# Nanobody swaps against a CYTH domain-containing protein, worked through one mutant at a time

The target is a CYTH domain-containing protein from Alphaproteobacteria, possibly one domain of it. The binder is a nanobody, and both chains are numbered sequentially from the first residue shown.

Target sequence: MRTGADEAAAPKYAHIERERRWLIDPTRLPPLPADHVLIEDRYLAGTRMRLRRMTDSGGGGVALKLTKKYPADDPLARAIVTAYLDEPEYALLAELPGTAIVKRRYDLVSGDLTYSVDRFEGALAGLILAEIEWPDDRGLRGLPAPPGTIREVSDDPRYQGGSLVAHGIPKED

Starting nanobody: QVQLQESGGGLVQAGGSLRLSCAASGNIRFIKYRGWYRQAPGKEREFVAAIAGPRVLVYADSVKGRFTISRDNAKNTVYLQMNSLKPEDTAVYYCASFRSGYWGQGTQVTVSS

Here is the predicted structure of the unmutated complex.
């Protein structure tokens, strides 16, 4: 179920997340570090909310959050609201209907920049997306694509998590 | 699992200086880049400064030349040195971790004319 903010500007207290995303060719990807974060997402049915469990591969702990992304005219800048959860809150929300995505997020250092590289698993196995968040619009638009890029997918809704859970990996045809 | 705590805010006369600190605790693996945002009453939160890569510093145009962001990795702390303060710099200043979405509670900076 969607909130009443679907028709309005960004809600009060939202953060504007500015990011770009790229589809990555696994055969052209540079070596990734062994350290990564396991990300277990649950896209809650009938909503634009995502429940996320993040587990550090090196035993550094767990982070739990609920995020709502709002529609935006600019695909590079979306208003988001995030609540940080404790374990009981996460467990309760995890009982709601939804669809899971599992991926591992690695750091890819290229020059002075660090990209997040997501290697999807399960039903989305084979999909690799890179992304980078930046504090300002002009700087973000000037960043190079990361190594291994097939194409930028920042404005392709088929590669958003909600579409991936519903339709799987987009076909190139 | 990550906490960000700001300190160093306060009341200062125009032309003065303050240094804000943002200490991180918990699993710092989830912290990629840290930056500062501010929000004045009735206005939207705006970007101030960030460490956006290993050697990359980014500043909003309104603070370039007056503010300097830095870090002390041994203390897991990021600093914002604010010089030549103006009344328009009055705001609650928030520390944030990009990509992981952690935010501090904010620290008030008030610059009197």
């Amino acid at each position: 179920m969607r909130t009443g903010a679907d028709e309005a500007a960004a809600p009060k207290y939202a953060h504007i997340e500015r990011e770009r995303r790229w589809l990555i060719d696994p055969t052209r990807l540079p070596p990734l570090p062994a350290d990564h974060v396991l990300i277990e997402d649950r896209y809650l049915a009938g909503t634009r909310m995502r429940l996320r469990r993040m587990t550090d591969s090196g035993g550094g702990g767990v982070a739990l959050k609920l995020t709502k992304k709002y529609p935006a005219d600019d695909p590079l800048a979306r208003a988001i609201v995030t609540a940080y959860l404790d374990e009981p809150e996460y467990a309760l929300l995890a009982e709601l209907p939804g669809t899971a995505i599992v991926k591992r997020r690695y750091d890819l250092v290229s020059g002075d920049l660090t990209y997040s590289v997501d290697r999807f698993e399960g039903a989305l196995a084979g999909l690799i997306l890179a992304e980078i968040e930046w504090p300002d619009d002009r700087g973000l638009r000037g960043l190079p694509a990361p190594p291994g890029t097939i194409r930028e997918v920042s404005d392709d809704p088929r590669y958003q998590g909600g579409s991936l859970v519903a339709h799987g990996i987009p076909k190139e045809d | 699992q990550v906490q960000l705590q700001e300190s160093g805010g306060g009341l200062v006369q125009a032309g003065g200086s303050l240094r804000l600190s943002c200490a991180a605790s918990g699993n710092i693996r989830f912290i990629k880049y840290r930056g500062w945002y501010r929000q004045a009453p009735g206005k939207e939160r705006e970007f101030v400064a960030a460490i956006a890569g290993p050697r990359v510093l980014v500043y909003a145009d309104s603070v370039k030349g007056r503010f300097t962001i830095s870090r002390d990795n041994a203390k897991n702390t990021v600093y914002l040195q604010m010089n030549s303060l103006k009344p328009e710099d009055t705001a609650v200043y928030y520390c944030a971790s990009f990509r992981s979405g952690y935010w501090g509670q904010g620290t008030q900076v008030t610059v009197s004319s």

Every structure and every binding call below was computed by prediction; nothing here was measured at the bench.

## 1. F30Y

F30 sits in CDR1. In the starting design its ring lay against the target's V37, M54, D56, G61, V62 and A63, a mostly apolar patch. The swap to tyrosine kept the aromatic ring and added a hydroxyl.

Predicted binding was far weaker, so the starting design remained the running best. The model gave no trustworthy placement for Y30, so its new contacts can't be read. A likely reason is that the added polar group sits poorly among V37, M54, V62 and A63.

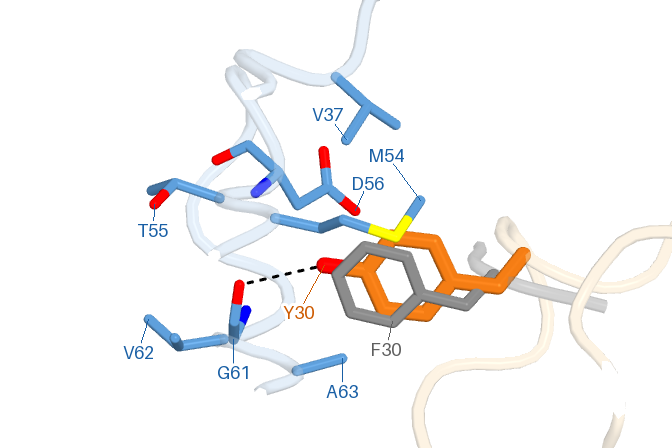
Close-up of F30Y in the binder, with the old side chain in gray, the new one in orange and the target's V37, M54, T55, D56, G61, V62 and A63 in blue. The close-ups each come from a single predicted structure, whose polar contacts are dashed; a bond that most other predictions lack is treated as absent in the text.

## 2. F98I and R99Y

This mutant changed two CDR3 neighbors together. F98 rested on the target's E133 and P135. R99 formed a salt bridge with E131, hydrogen-bonded to S116 and made a backbone hydrogen bond to E133, though it also sat near the like-charged R105.

Computed binding went down, and neither swap was kept. No reliable pose came out, so the replacement contacts are unknown. Losing the positive charge that faced E131 may have hurt, as may trading a ring for a smaller side chain at 98. The pair can't be separated.

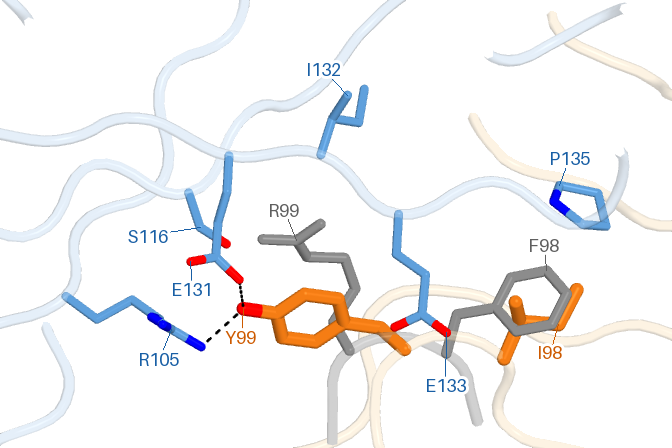
Close-up of F98I and R99Y in the binder, with the target's R105, S116, E131, I132, E133 and P135.

## 3. G101D

G101, also in CDR3, had no side chain to offer. Its contribution was a backbone hydrogen bond to the target's Y84. The swap put an acidic side chain there.

The modelled interaction got stronger, and D101 was carried forward in the new running best. The backbone bond to Y84 stayed, and D101 gained a hydrogen bond to the target's T82. In exchange, the binder's R99 lost its contact and salt bridge with E131. The probable benefit is simple polarity: aspartate can hydrogen-bond to a threonine, and glycine has no side chain to do so.

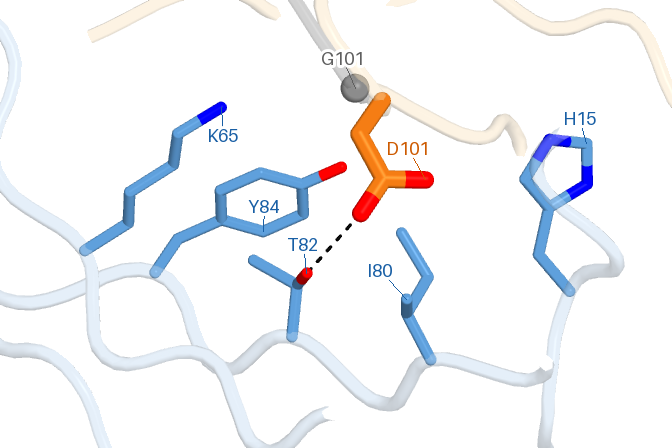
Close-up of G101D in the binder, with the target's H15, K65, I80, T82 and Y84.

## 4. Y33Q

Y33 is a CDR1 residue that hydrogen-bonded to the target's T114. Glutamine is also polar and can hydrogen-bond, but it has no aromatic ring.

Predicted binding was essentially unchanged, and the running best kept Y33. Q33 held no lasting contact with the target in the model. Since the T114 bond disappeared at no visible cost, it probably contributed little to this prediction.

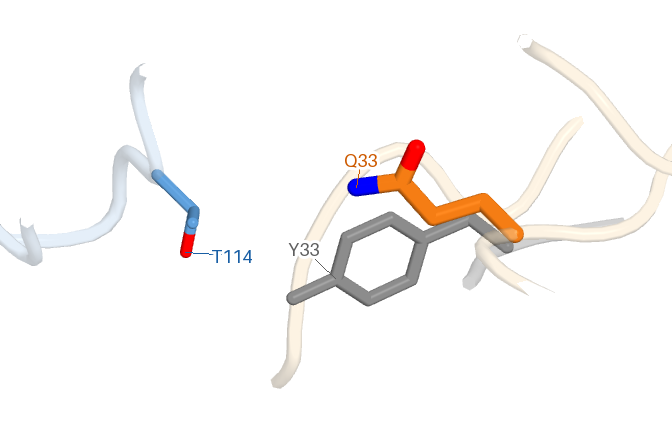
Close-up of Y33Q in the binder, with the target's T114.

## 5. R29L and R55S

Two arginines were replaced at once. R29, in CDR1, lay against the target's D56 and formed a salt bridge with it. R55, in CDR2, did the same with D112. Leucine is apolar and serine is small and uncharged.

The modelled interaction got much weaker, and both arginines stayed. The prediction didn't settle on a pose, so there are no new contacts to describe. The shared feature is the loss of positive charge opposite acidic residues, which is a plausible cause, but this mutant can't say which arginine mattered more.

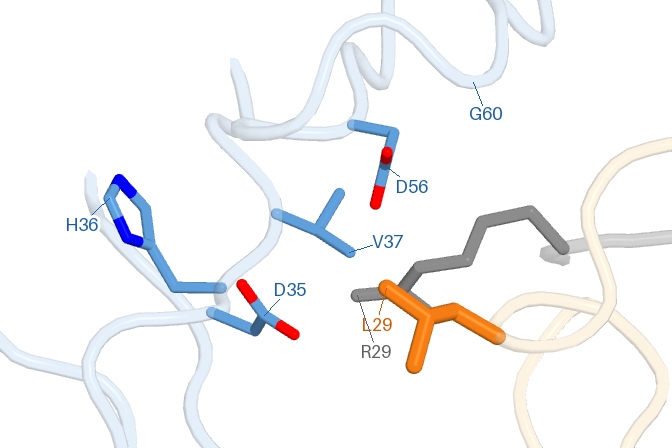
Close-up of R29L in the binder, with the target's D35, H36, V37, D56 and G60.

## 6. Y102H

Y102, near the end of CDR3, touched the target's Y84 with its side chain and also made a backbone hydrogen bond to it. Histidine keeps a ring, but a smaller and more polar one.

Computed binding went down, leaving the running best as it was. H102 still lay against Y84, but the backbone hydrogen bond was gone. Elsewhere, the binder's N27 gained a hydrogen bond to the backbone of V62, while R55 lost its packing against D112. The smaller ring may simply cover Y84 less well.

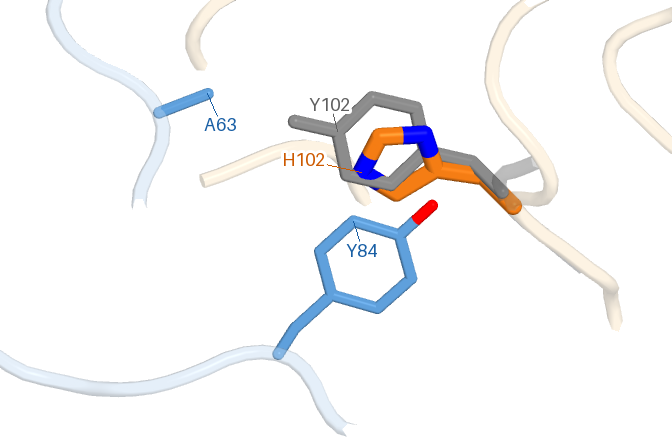
Close-up of Y102H in the binder, with the target's A63 and Y84.

## 7. R55Y and V56F

Both swaps fell in CDR2. R55 contacted the target's D112 and paired with its charge, while V56 nestled against D112 and W134. Each was exchanged for a bulky aromatic residue.

Predicted binding was far weaker, and neither swap went forward. The model again failed to place the mutant dependably. Tyrosine can't replace arginine's positive charge opposite D112, and phenylalanine is much larger than valine. Either change could be responsible.

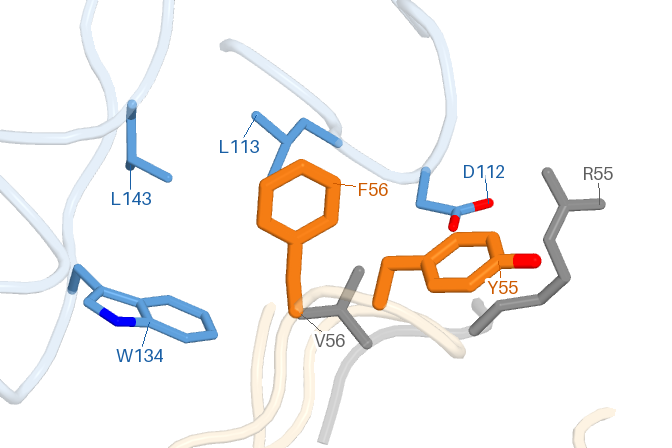
Close-up of R55Y and V56F in the binder, with the target's D112, L113, W134 and L143.

## 8. F30L

Back at F30 in CDR1, still set against the target's V37, M54, D56, G61, V62 and A63, this swap kept the apolar character but removed the ring.

The modelled interaction got weaker, and F30 stayed. L30 reached only V37 and A63. The binder's Q1 picked up a hydrogen bond to the backbone of L64, N27 touched G60 and S100 made a backbone hydrogen bond to K65, while R55 lost packing on D112. Those gains evidently didn't compensate. Leucine is smaller than phenylalanine, which fits its shorter list of neighbors.

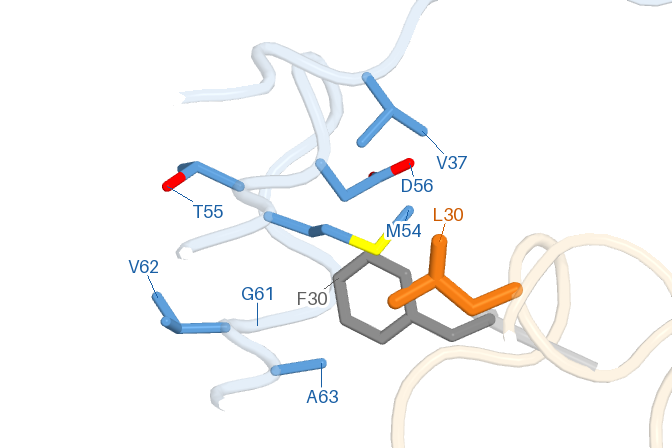
Close-up of F30L in the binder, with the target's V37, M54, T55, D56, G61, V62 and A63.

## 9. V58I and S100Y

V58, in CDR2, sat on the target's W134 and P135. S100, in CDR3, made only marginal contact with K65 and Y84. One swap added a little apolar bulk; the other introduced a large aromatic side chain.

Computed binding went up, and both swaps joined the running best. I58 kept the same two neighbors. Y100 settled against M54 and made a backbone hydrogen bond to Y84. N27 gained contacts with D56 and G60, including a hydrogen bond to D56, while F30 let go of D56, G61 and V62. Y100's new apolar contact is a likely contributor, but this mutant alone can't divide the credit.

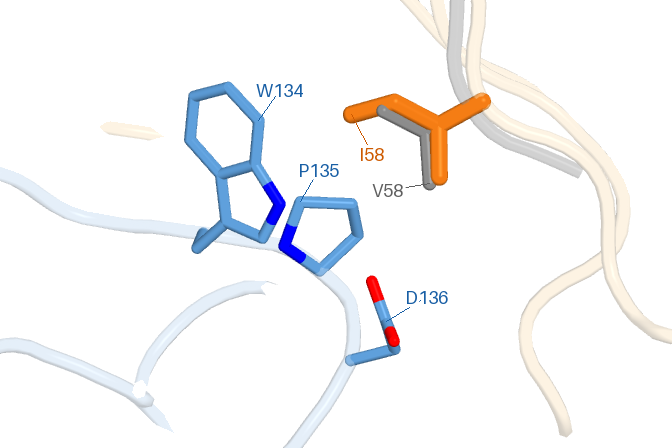
Close-up of V58I in the binder, with the target's W134, P135 and D136.

## 10. I58K

I58 was now the CDR2 residue resting on the target's W134 and P135. Lysine is long and carries a positive charge.

Predicted binding was far weaker, so I58 remained. No dependable pose emerged, and K58's contacts are therefore unknown. The likely problem is a charged group placed where the binder had been making apolar contact with W134 and P135.

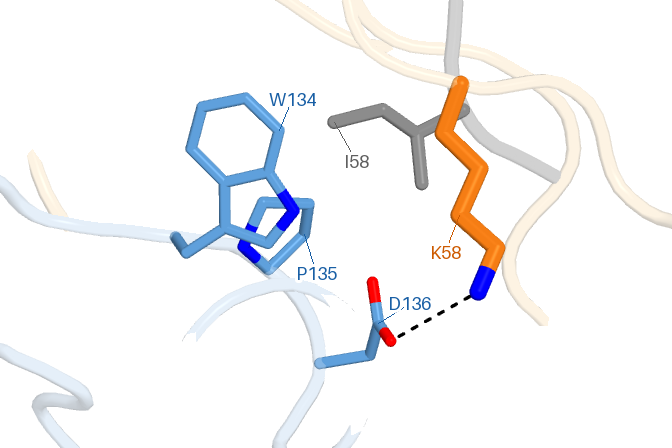
Close-up of I58K in the binder, with the target's W134, P135 and D136.

## 11. I58F

The same residue, with the same W134 and P135 contacts, was then swapped for phenylalanine, which is apolar like isoleucine but bulkier and aromatic.

The modelled interaction got much weaker, and the running best still carried I58. Here too the model offered no placement worth interpreting. Since phenylalanine is apolar, apolar character alone is evidently not enough at 58; its larger size is the likeliest objection.

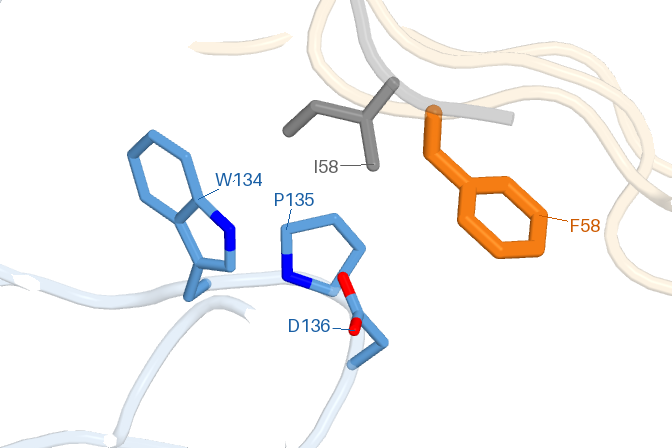
Close-up of I58F in the binder, with the target's W134, P135 and D136.

## 12. A52L

A52, another CDR2 residue, touched the target's W134 with its small methyl side chain. Leucine is a larger apolar replacement.

Predicted binding was stronger, and L52 entered the running best. It still lay against W134. The side chain of Y33 now hydrogen-bonded to T114 itself rather than to its backbone, and R99 gained a hydrogen bond to the T114 backbone; F30 lost its contact with M54. The probable reason is that leucine offers W134 more apolar surface than alanine can.

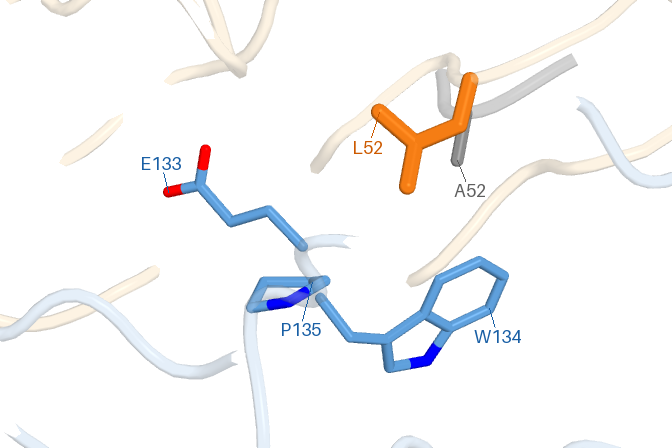
Close-up of A52L in the binder, with the target's E133, W134 and P135.

## 13. R29L and F30E

These CDR1 neighbors were changed together. In the running best, R29 lay along the target's V37 and formed a salt bridge with D107, while F30 contacted V37 and A63.

Computed binding went down sharply, and both swaps were dropped. The mutant had no reliable pose. Leucine gives up the charge that met D107, and glutamate puts a negative charge where an apolar ring had been. Both are reasonable suspects, and the mutant doesn't separate them.

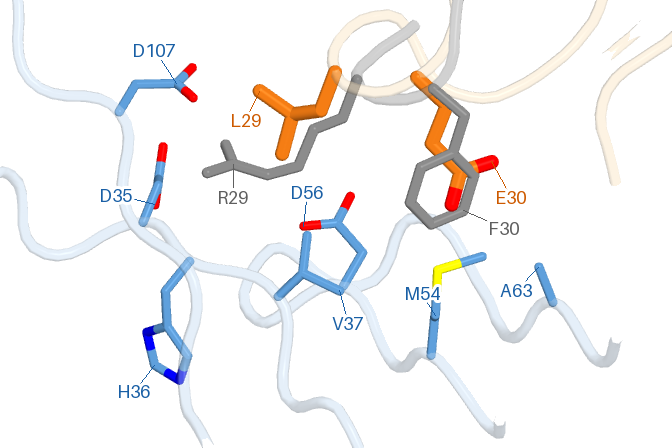
Close-up of R29L and F30E in the binder, laid onto the earlier design's pose, with the target's D35, H36, V37, M54, D56, A63 and D107.

## 14. F30V and Y100L

F30 contacted the target's V37 and A63. Y100, in CDR3, lay on M54 and made a backbone hydrogen bond to Y84. Both were replaced with smaller apolar residues that have no ring.

The modelled interaction got much weaker, and the running best was unchanged. The whole pose shifted. V30 only grazed V37 and D56, while L100 moved to H15 and E133 but kept its backbone bond to Y84. N27 lost its G60 contacts, even as R29 reached D35 and L52 reached P135. The loss of aromatic bulk at both positions may explain the shift, with the shares unknown.

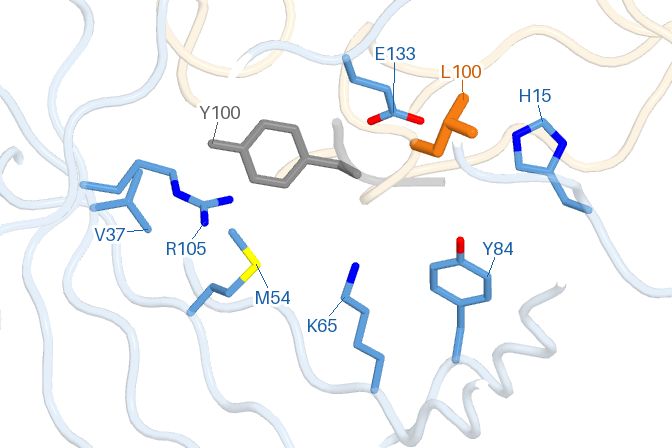
Close-up of Y100L in the binder, with the target's H15, V37, M54, K65, Y84, R105 and E133.

## 15. Y100S

This swap changed Y100 alone, returning it to the serine of the starting design. The tyrosine had been contacting the target's M54 and making a backbone hydrogen bond to Y84.

Predicted binding was weaker, and Y100 stayed. S100 kept the backbone bond but lost M54. F30 moved in on M54, D56 and G61, while N27 lost its contacts with D56. Because only this residue changed, the result supports tyrosine's own value here, probably through its larger aromatic side chain against M54.

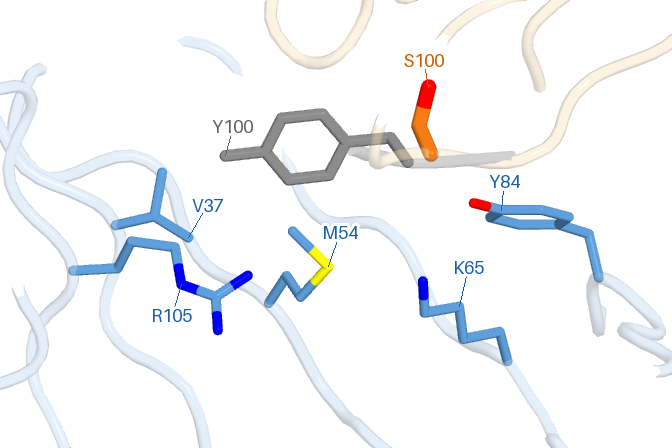
Close-up of Y100S in the binder, with the target's V37, M54, K65, Y84 and R105.

## 16. R29S and V56G

R29 still contacted the target's V37 and paired with D107, and V56 still sat against D112 and W134. The swaps cut both side chains down, to serine and to glycine.

Computed binding went down by a large margin, and neither swap was retained. S29 did hydrogen-bond to D56, but G56 had only a faint contact with D112. Y33 switched its hydrogen bond from T114 to D107, and R55 lost its packing on D112. Losing the charge at 29 and the apolar side chain at 56 are both plausible causes, and they remain entangled.

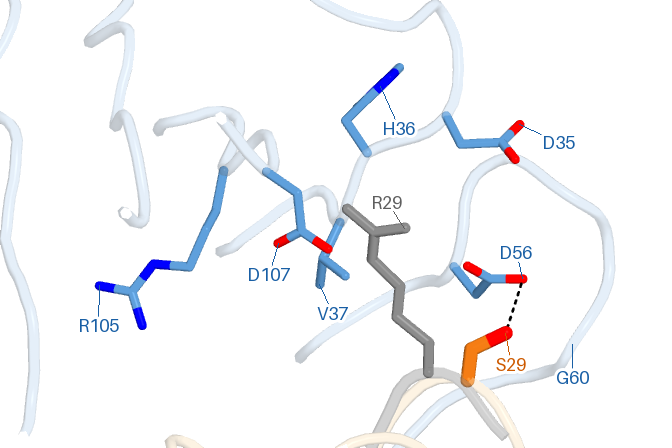
Close-up of R29S in the binder, with the target's D35, H36, V37, D56, G60, R105 and D107.

## 17. F30P

F30, with its contacts to the target's V37 and A63, was swapped for proline, a smaller residue with no aromatic ring.

Predicted binding was far weaker, and F30 held its place. The pose shifted, and P30 found no stable partner on the target. The binder's I28 moved onto D56 and G61 and L52 reached P135, but N27 lost its hydrogen bonds to D56 and the G60 backbone. Proline probably can't supply the contact surface that the phenylalanine ring did.

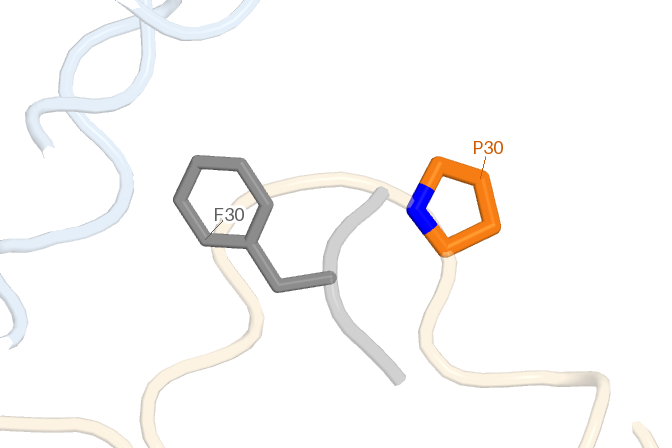
Close-up of F30P, with the old binder laid onto the new pose and no target residue near enough to be drawn.

## The final design

The overall best was the running best from mutant 12, which combines A52L, V58I, S100Y and G101D. Its predicted binding was far stronger than the starting design's.

Final nanobody: QVQLQESGGGLVQAGGSLRLSCAASGNIRFIKYRGWYRQAPGKEREFVAAILGPRVLIYADSVKGRFTISRDNAKNTVYLQMNSLKPEDTAVYYCASFRYDYWGQGTQVTVSS

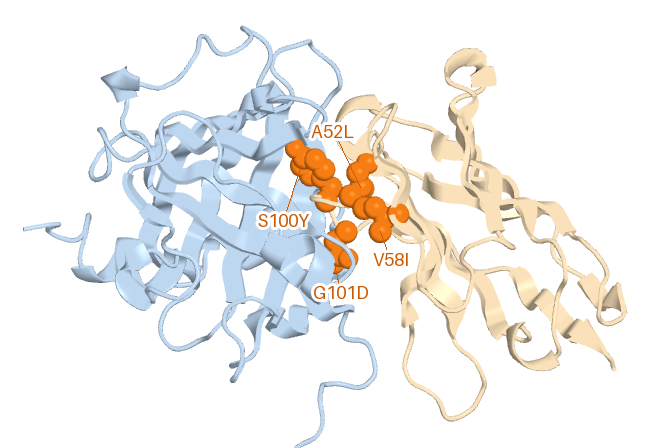
The whole final complex, with the target in pale blue, the binder in pale orange and the side chains that differ from the start shown as orange spheres.

## What this target wants from a binder

The predictions favor phenylalanine at 30, set against V37 and A63. Tyrosine, leucine and proline each did worse there on their own, so avoid added polarity and lost ring surface. Valine and glutamate also appeared in losing mutants, but only alongside other swaps.

Facing W134 and P135, they favor mid-sized apolar side chains: leucine over alanine at 52, and isoleucine at 58, where lysine and phenylalanine both fared far worse. Valine at 58 served the starting design, and isoleucine's separate benefit was never isolated.

In CDR3, tyrosine at 100 is favored for its contact with M54, and serine was weaker when tested alone. Aspartate at 101 adds a hydrogen bond to T82, and tyrosine at 102 suits Y84 better than histidine did.

Keeping arginine at 29 and 55, opposite the acidic D56, D107 and D112, looks prudent, as does keeping V56, F98 and R99. These residues were changed only in pairs, so their individual weights remain uncertain. Position 33 looks more forgiving, since glutamine there made no real difference.